# Fitting antibody loops to a siderophore-interacting protein

How does an antibody cover a surface where hydrophobic side chains lie among arginines and histidines? Burying the former tends to pay, while stripping water from the latter has a cost. That was the problem posed by our target, a siderophore-interacting protein C-terminal domain-containing protein from Micrococcales.

The target sequence: MIDEPHFLLVGDSRDIPTIAGMLNRLPVGSAGQVYLEVASAIQIRPLPAPEGIAVHWLCRDRAPHPIPARGELAARAVAAWVSEWMPDEQGSHPHPYIMWIGCSTSAPVTQLYRDLADRLGDAHLHHPHY

The starting antibody Fv: VH: QVQLQESGPGLVKPSETLSLTCTVSGFSISNYDWHWVRQAPGKGLEWLGVIHDPVLSDYNTPFTSRLTISVDTSKNQFSLKLSSVTAADTAVYYCARQDHQALLHWGQGTLVTVSS VL: EIVLTQSPDFQSVTPKEKVTITCRASQSVHSNLHWYQQKPDQSPKLLIKHATELESGIPSRFSGSGSGTDFTLTINSLEAEDAATYYCQQSDHAPLTFGQGTKLEIK

Predicted structure:
């Protein structure tokens, strides 16, 4: 049985090169989601990824007013993802998950990461600053 | 007590692949961040890359096409492969474990010489 | 890429003197700057993490200060075993980068 993990990669514009490199080196057949928060759609660029990985761009200038603070859209995306894919607060998952959460200078994302780590423990969570 | 030990050939021919292994003892390799850093003789430290166990890697820009970092959890090891080496790749290679963003645990280093 | 510039490149110092080494970042690294000591033929050793936090087991004569772009490592009352090369390193944003090093010699 191949136990392939489901990936969540989250970042802002500063994380694009790191996430691009990660996607380029993932195994064939990898599945998951990428969320990239940018200030404007002009920052959107082609981001090659395995077919099973969906890339979502979150543009602050297209959000309803008031314009969200840096990291707010990314934090919402992570929260929605966890609610959809990880319904149990602490328990075994149907398949392994690997999360890499950048946005290292964002207070909303940092707080969400701490909340997730408390709920899930340290397994399967990565952050460049924790 | 955490210990890291680099191993591999000390001499590599130009254009070939440099391959090193870091064996971790006293600590599980799982769910942590593992780095390779090198130092050319008489020069400073150069970060090569990191692997977030087991498969998420990030490489320094000059190495993105030549570097592979991988983990073998069954052997509690992580590895470095650097392809198409030249004399400029002669260096002492260190493996290191990240703790709270800093590189706390270092291997002793292994000198790799690239020469005909 | 964040460039870290250390000063001085080299310093010859007398035991018991106070030594100051600076590290300037090309852009803010907040407090995500760390200091390492490397003695000849040895691997680097972490001294200070997050600009100011002394690592367990490091003598109290070592201290760090600064935030943003300007950082300082201080050795109060230098000892002979402190002869080494010192590096700053930032972890604020990939790629991780080191300063060019500051070599301290006794005398």
């Amino acid at each position: 049985m191949i136990d392939e993990p489901h990936f969540l990669l989250v970042g802002d514009s500063r994380d694009i090169p790191t996430i691009a490199g990660m996607l380029n080196r993932l195994p064939v057949g990898s599945a998951g989601q990428v969320y990239l928060e940018v200030a404007s759609a002009i920052q959107i660029r082609p981001l090659p990824a395995p077919e099973g990985i969906a890339v979502h761009w979150l543009c602050r200038d297209r959000a309803p007013h008031p314009i969200p603070a840096r990291g707010e859209l990314a934090a919402r995306a992570v929260a929605a993802w966890v609610s959809e894919w990880m319904p149990d607060e602490q328990g075994s998952h149907p398949h392994p998950y690997i999360m890499w959460i950048g946005c290292s200078t964002s207070a909303p994302v940092t707080q969400l990461y701490r909340d997730l780590a408390d709920r899930l423990g340290d397994a399967h969570l990565h952050h460049p600053h924790y | 007590q955490v210990q890291l030990q680099e191993s591999g050939p000390g001499l590599v021919k130009p254009s070939e692949t440099l391959s090193l292994t870091c064996t971790v003892s006293g600590f599980s390799i799982s769910n942590y961040d593992w780095h390779w850093v090198r130092q050319a003789p008489g020069k400073g430290l150069e970060w090569l890359g990191v692997i977030h166990d087991p498969v998420l890697s990030d490489y320094n820009t000059p190495f993105t096409s030549r570097l592979t970092i991988s983990v073998d959890t069954s052997k509690n090891q992580f590895s470095l492969k650097l392809s198409s080496v030249t004399a400029a790749d002669t260096a002492v290679y260190y493996c290191a474990r990240q703790d709270h963003q800093a590189l706390l645990h270092w291997g002793q280093g292994t000198l790799v010489t690239v020469s005909s | 890429e964040i460039v870290l510039t250390q000063s001085p490149d080299f310093q010859s110092v007398t035991p018991k003197e106070k030594v100051t080494i600076t590290c300037r970042a090309s852009q803010s690294v907040h407090s995500n700057l760390h200091w390492y000591q490397q003695k000849p033929d040895q691997s680097p050793k972490l001294l200070i993490k997050h600009a100011t936090e002394l690592e367990s087991g490091i003598p109290s004569r070592f201290s760090g200060s600064g935030s943003g772009t300007d950082f300082t490592l201080t050795i109060n009352s230098l000892e002979a075993e402190d002869a080494a090369t010192y590096y700053c390193q930032q972890s604020d944003h990939a790629p991780l980068t080191f300063g060019q090093g500051t070599k301290l010699e006794i005398k």

Residues were numbered sequentially along each chain, not by an antibody convention. Each round compared one substitution with the working design, the best up to that point. All structures and outcomes were computed, and none was confirmed by experiment.

## Round 1: Heavy-chain histidine 52 to phenylalanine

Heavy-chain His52, in CDR-H2, lay against target Trp100 and His126 and hydrogen-bonded to the tryptophan. With phenylalanine there, predicted affinity was neither gained nor lost, and the starting design stayed.

The new ring met target Met22 and Trp100 without the hydrogen bond, and light-chain His93 lost its bond to target Arg14. Gains and losses may have cancelled.

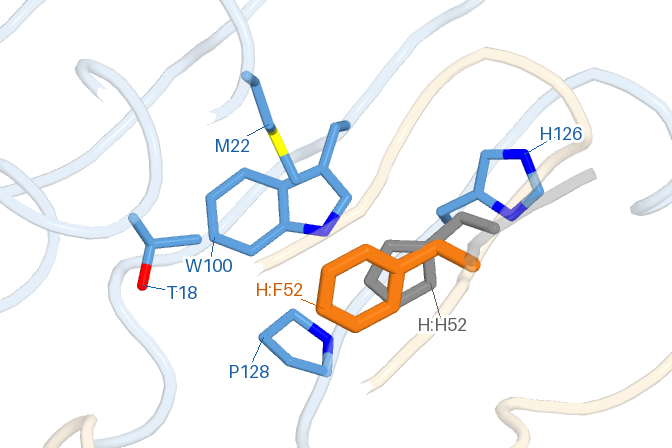
Heavy-chain histidine 52 (gray) to phenylalanine (orange), with target Thr18, Met22, Trp100, His126 and Pro128 in blue. Here and below, any dashes link polar atoms that lie close in one sampled model; the discussion ignores those that don't recur across predictions.

## Round 2: Heavy-chain glutamine 101 to tyrosine

Over in CDR-H3, heavy-chain Gln101 rested on target His129 and hydrogen-bonded to its backbone. The predicted effect of tyrosine was much weaker binding.

The variant could not be placed reliably. Perhaps a rigid ring could not reproduce the bond made by a slender, flexible amide.

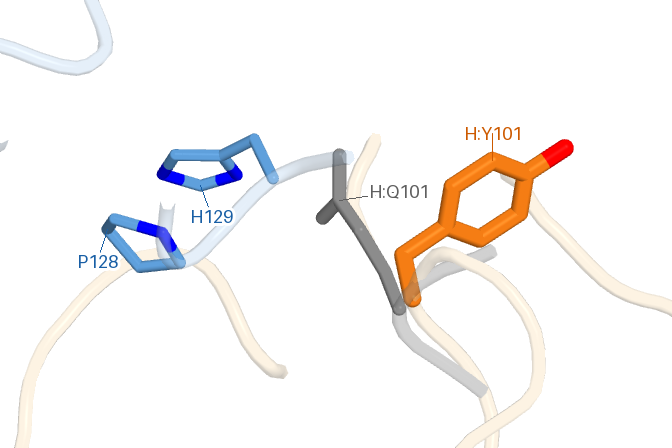
Heavy-chain glutamine 101 to tyrosine, overlaid on the earlier pose, with target Pro128 and His129.

## Round 3: Heavy-chain aspartate 53 to serine

Heavy-chain Asp53, in CDR-H2, made a backbone hydrogen bond to target His126. Computationally, the serine variant bound more favorably than the working design, and replaced it.

That bond survived, and heavy-chain Ser30 gained a backbone hydrogen bond to target His124. A smaller, uncharged side chain probably let the loops settle more easily.

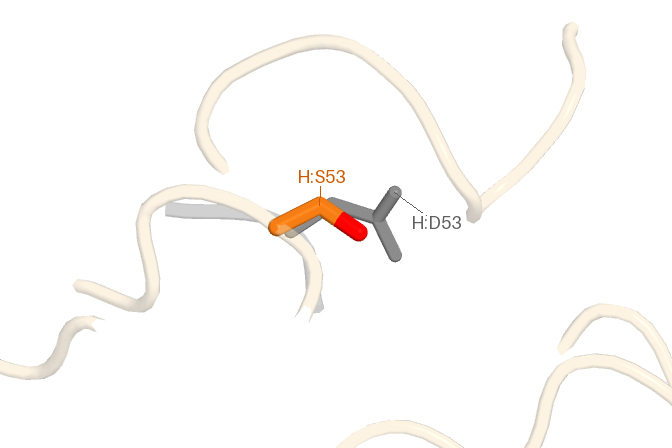
Heavy-chain aspartate 53 to serine, with no target residue near enough to be drawn.

## Round 4: Heavy-chain histidine 52 to phenylalanine, beside serine

Heavy-chain His52 still touched target Trp100 and His126, but now had serine as its neighbor. The phenylalanine variant was a stronger predicted hit than the working design and was carried forward.

The ring contacted target Met22, Trp100, His126 and Pro128, although heavy-chain Ser30 and Asp33 lost hydrogen bonds to the target. The same substitution had been neutral beside aspartate, so serine may have allowed the ring to seat more fully.

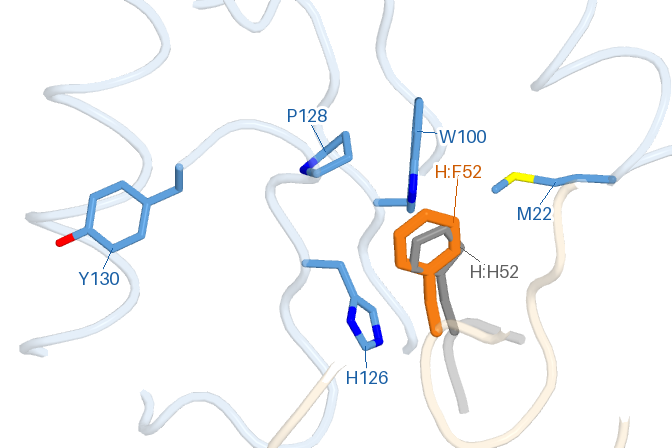
Heavy-chain histidine 52 to phenylalanine, with target Met22, Trp100, His126, Pro128 and Tyr130.

## Round 5: Heavy-chain tyrosine 59 to serine

Farther along CDR-H2, heavy-chain Tyr59 leaned on Arg25 in a target helix. Against the working design, serine was predicted to leave a far poorer binder.

No dependable arrangement emerged. An aromatic face can support arginine's flat, charged end, and serine presumably offered nothing comparable.

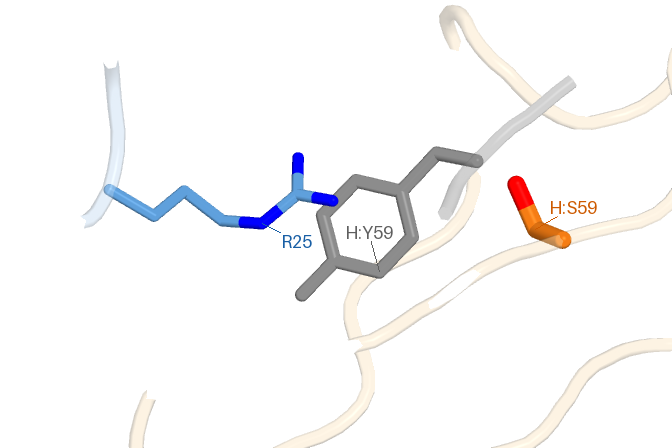
Heavy-chain tyrosine 59 to serine, with target Arg25.

## Round 6: Heavy-chain leucine 56 to proline

Heavy-chain Leu56 reached from CDR-H2 into a hydrophobic patch of target Phe7, Leu9, Met22, Ile98 and Trp100. Incorporating proline sharply reduced the modelled affinity.

The resulting pose was uncertain. Proline lacks leucine's reach and constrains the backbone, so it may have both vacated the patch and bent the loop.

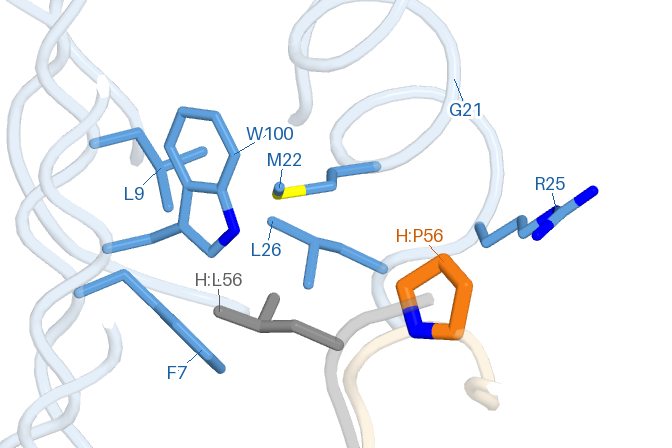
Heavy-chain leucine 56 to proline, with target residues including Phe7, Leu9, Met22 and Trp100.

## Round 7: Heavy-chain phenylalanine 52 to lysine

Heavy-chain Phe52 sat among target Met22, Trp100, His126 and Pro128. As a result of the substitution to lysine, much predicted affinity was lost.

There was no trustworthy complex to inspect, but a positive charge would probably be costly to bury in these largely nonpolar surroundings.

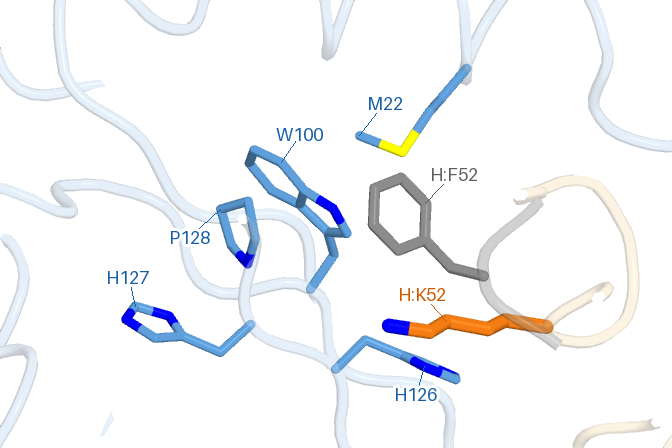
Heavy-chain phenylalanine 52 to lysine, with target Met22, Trp100, His126, His127 and Pro128.

## Round 8: Heavy-chain aspartate 58 to leucine

Heavy-chain Asp58, in CDR-H2, touched and hydrogen-bonded to Thr18 in a target helix. The computed effect of leucine was that binding became far weaker.

The geometry remained unresolved. Leucine branches much as aspartate does but has no polar side-chain atoms, which suggested that shape alone was insufficient.

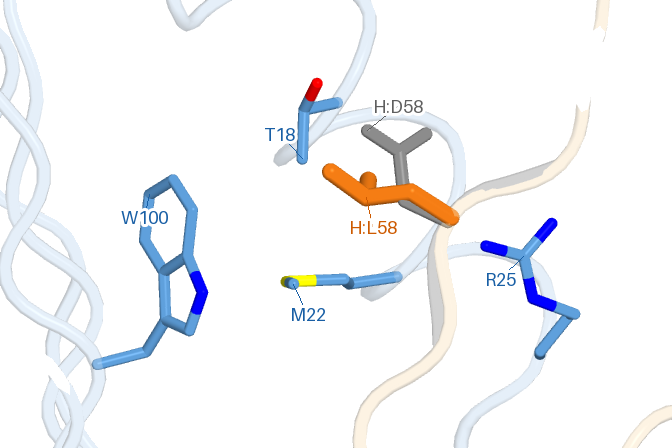
Heavy-chain aspartate 58 to leucine, overlaid on the earlier pose, with target Thr18, Met22, Arg25 and Trp100.

## Round 9: Light-chain histidine 93 to isoleucine

In CDR-L3, light-chain His93 lay against target Arg14 and hydrogen-bonded to its backbone. Computationally, the antibody carrying isoleucine bound more favorably, and it became the working design.

Isoleucine kept the contact without the bond. Elsewhere, heavy-chain Asp33 regained its hydrogen bond to target His126, heavy-chain Pro54 met target His124, and heavy-chain His100 met target Tyr130. Isoleucine may have suited the arginine's hydrocarbon stem, with a small shift benefiting the heavy chain too.

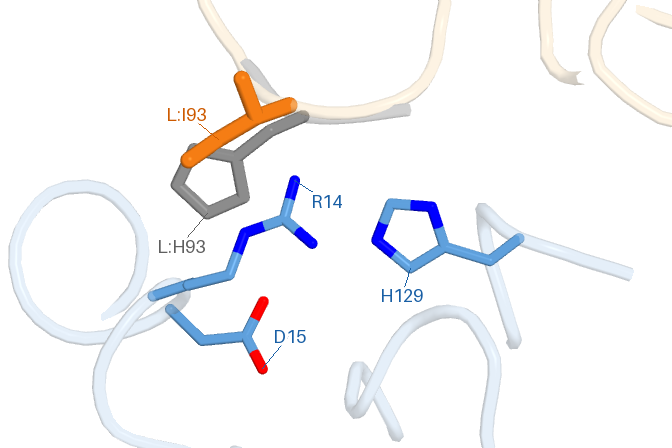
Light-chain histidine 93 to isoleucine, with target Arg14, Asp15 and His129.

## Round 10: Heavy-chain aspartate 58 to asparagine

Here heavy-chain Asp58, the partner of target Thr18, became its neutral amide. This variant was a weaker predicted hit than the working design.

Asparagine still touched and hydrogen-bonded to the threonine, so local contacts did not explain the drop, although heavy-chain His100 parted from target Tyr130. Taken with leucine's larger loss, this suggested that polarity mattered and that negative charge added something further.

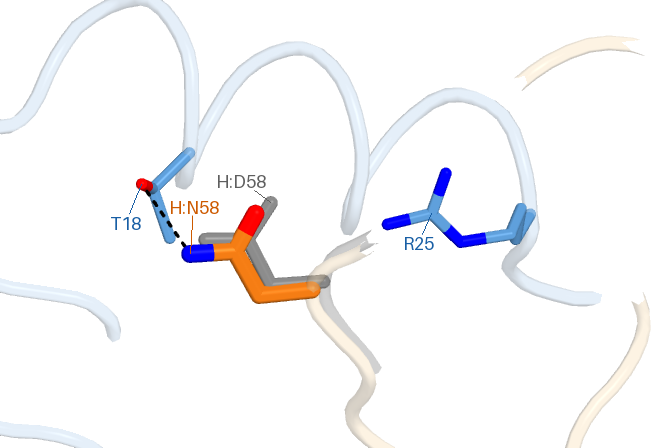
Heavy-chain aspartate 58 to asparagine, with target Thr18 and Arg25.

## Round 11: Heavy-chain phenylalanine 52 to aspartate

The ring of heavy-chain Phe52, lodged against target Met22, Trp100, His126 and Pro128, gave way to a short acid. Against the working design, this was predicted to make a much poorer binder.

No credible pose was found. Aspartate probably sacrificed the ring's broad surface while bringing in a charge that preferred water.

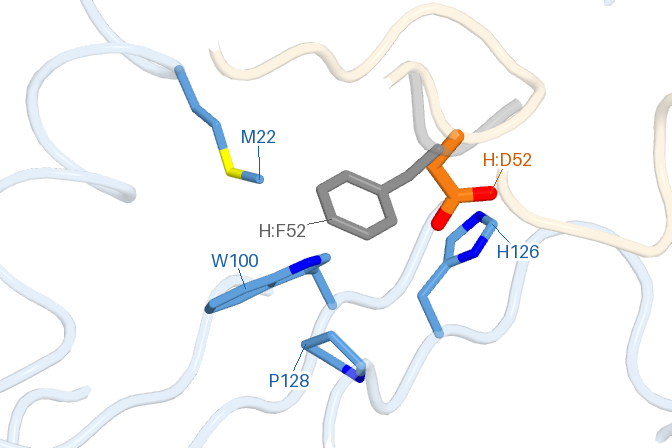
Heavy-chain phenylalanine 52 to aspartate, overlaid on the earlier pose, with target Met22, Trp100, His126 and Pro128.

## Round 12: Heavy-chain phenylalanine 52 to glutamate

Glutamate, one carbon longer than aspartate, next replaced heavy-chain Phe52 beside target Met22 and Trp100. Incorporating it was predicted to reduce affinity greatly.

Again the placement was unreliable. Charges of either sign had now fared badly, pointing to a preference for an uncharged ring.

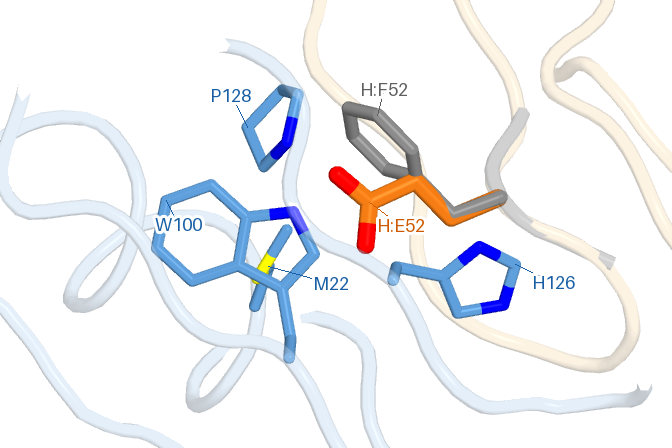
Heavy-chain phenylalanine 52 to glutamate, overlaid on the earlier pose, with target Met22, Trp100, His126 and Pro128.

## Round 13: Light-chain aspartate 92 to leucine

Light-chain Asp92, in CDR-L3, held target Arg14 through a salt bridge and a backbone hydrogen bond. As a result of the substitution to leucine, computed affinity fell steeply.

Leucine lay against target Thr105 instead. Heavy-chain Gln98 also lost its hydrogen bond to the backbone of target Pro128, and heavy-chain His100 left target Tyr130. The new contact apparently could not repay the loss of the charge pair.

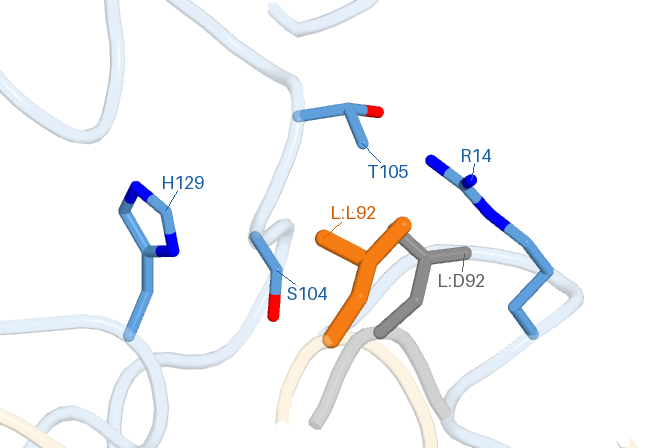
Light-chain aspartate 92 to leucine, with target Arg14, Ser104, Thr105 and His129.

## Round 14: Heavy-chain serine 53 to leucine

Heavy-chain Ser53 engaged target His126 only through a backbone hydrogen bond. The expected effect of leucine was far weaker binding.

The complex could not be modelled with confidence. Crowding was a plausible cause, since a bulky side chain can keep a backbone from reaching its partner.

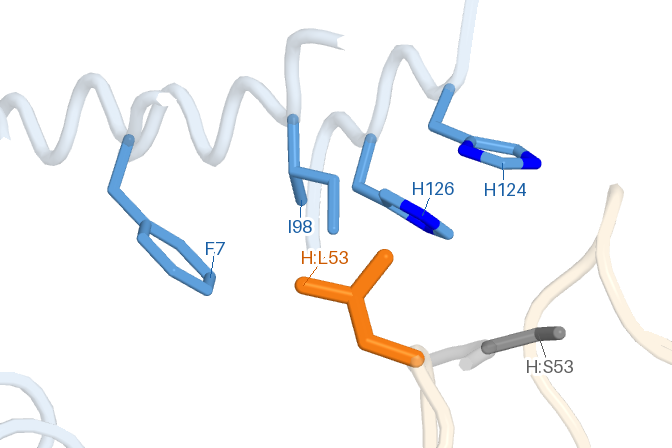
Heavy-chain serine 53 to leucine, with target Phe7, Ile98, His124 and His126.

## Round 15: Heavy-chain serine 53 to glutamate

The same serine, with its backbone bond to target His126, then became glutamate. Computationally, this variant bound far less favorably than the working design.

Glutamate touched target Ile98, His124 and His126, hydrogen-bonding to both histidines, and heavy-chain Val55 reached target Leu26. Yet heavy-chain Phe52 lost target Pro128, and heavy-chain Pro54 lost target Ile98 and His124. The longer side chain seemed to win its contacts by displacing its neighbors.

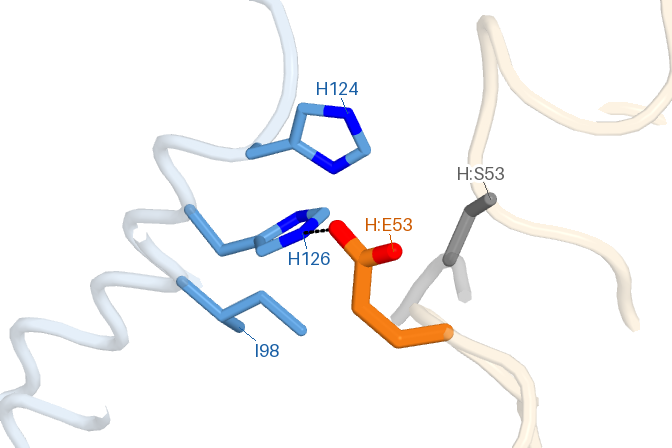
Heavy-chain serine 53 to glutamate, with target Ile98, His124 and His126.

## Round 16: Light-chain serine 91 to tryptophan

Light-chain Ser91, in CDR-L3, only grazed target His129. The tryptophan variant was a weaker predicted hit than the working design.

Despite its size, the ring merely brushed target Pro128 and His129, while heavy-chain His100 lost contact with target Tyr130. The added bulk may have disturbed CDR-H3 for little return.

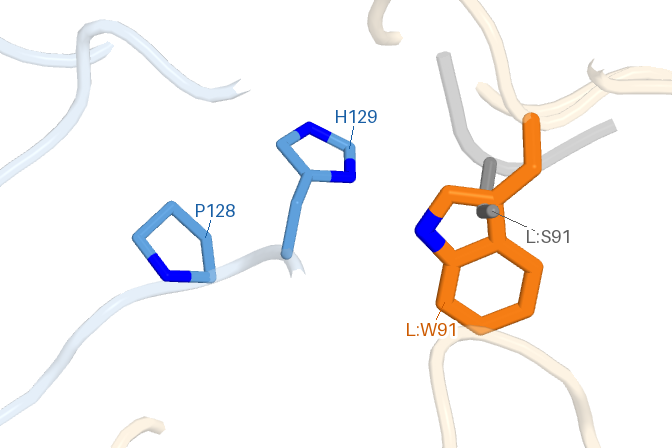
Light-chain serine 91 to tryptophan, with target Pro128 and His129.

## What this target asked of a binder

The best design overall came from round 9: VH: QVQLQESGPGLVKPSETLSLTCTVSGFSISNYDWHWVRQAPGKGLEWLGVIFSPVLSDYNTPFTSRLTISVDTSKNQFSLKLSSVTAADTAVYYCARQDHQALLHWGQGTLVTVSS VL: EIVLTQSPDFQSVTPKEKVTITCRASQSVHSNLHWYQQKPDQSPKLLIKHATELESGIPSRFSGSGSGTDFTLTINSLEAEDAATYYCQQSDIAPLTFGQGTKLEIK

It combined heavy-chain aspartate 53 to serine, heavy-chain histidine 52 to phenylalanine and light-chain histidine 93 to isoleucine. It was predicted to bind far better than the start, with a confidently modelled interface.

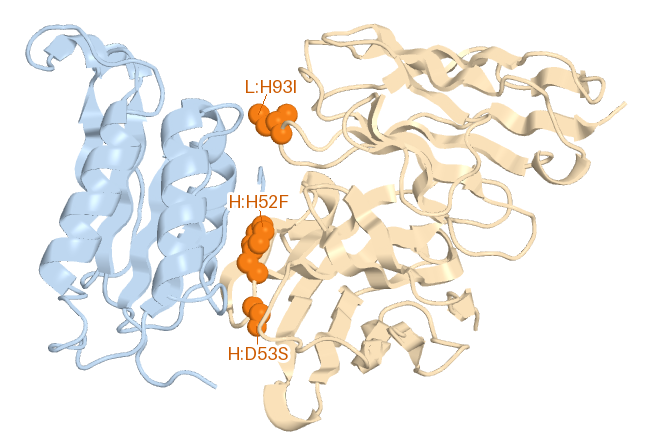
The whole final complex, with the target pale blue, the binder pale orange and side chains differing from the start as orange spheres.

The predictions favored a hydrophobic center built on CDR-H2, with heavy-chain Leu56 in the patch around target Phe7 and Trp100, and heavy-chain Phe52 alongside. The phenylalanine helped only once small, neutral serine occupied heavy-chain position 53.

Around that center, they favored matched partners: an acid at heavy-chain 58 for target Thr18, an aromatic ring at heavy-chain 59 for target Arg25, and glutamine at heavy-chain 101 for the backbone of target His129. Target Arg14 was best served by an acid at light-chain 92 and a branched hydrophobic side chain at light-chain 93.

They argued against charge at heavy-chain 52, proline at heavy-chain 56, trimming the ring at heavy-chain 59, and removing either acid. They also disfavored the bulkier residues tried at heavy-chain 53 and 101 and light-chain 91, even where these made new contacts.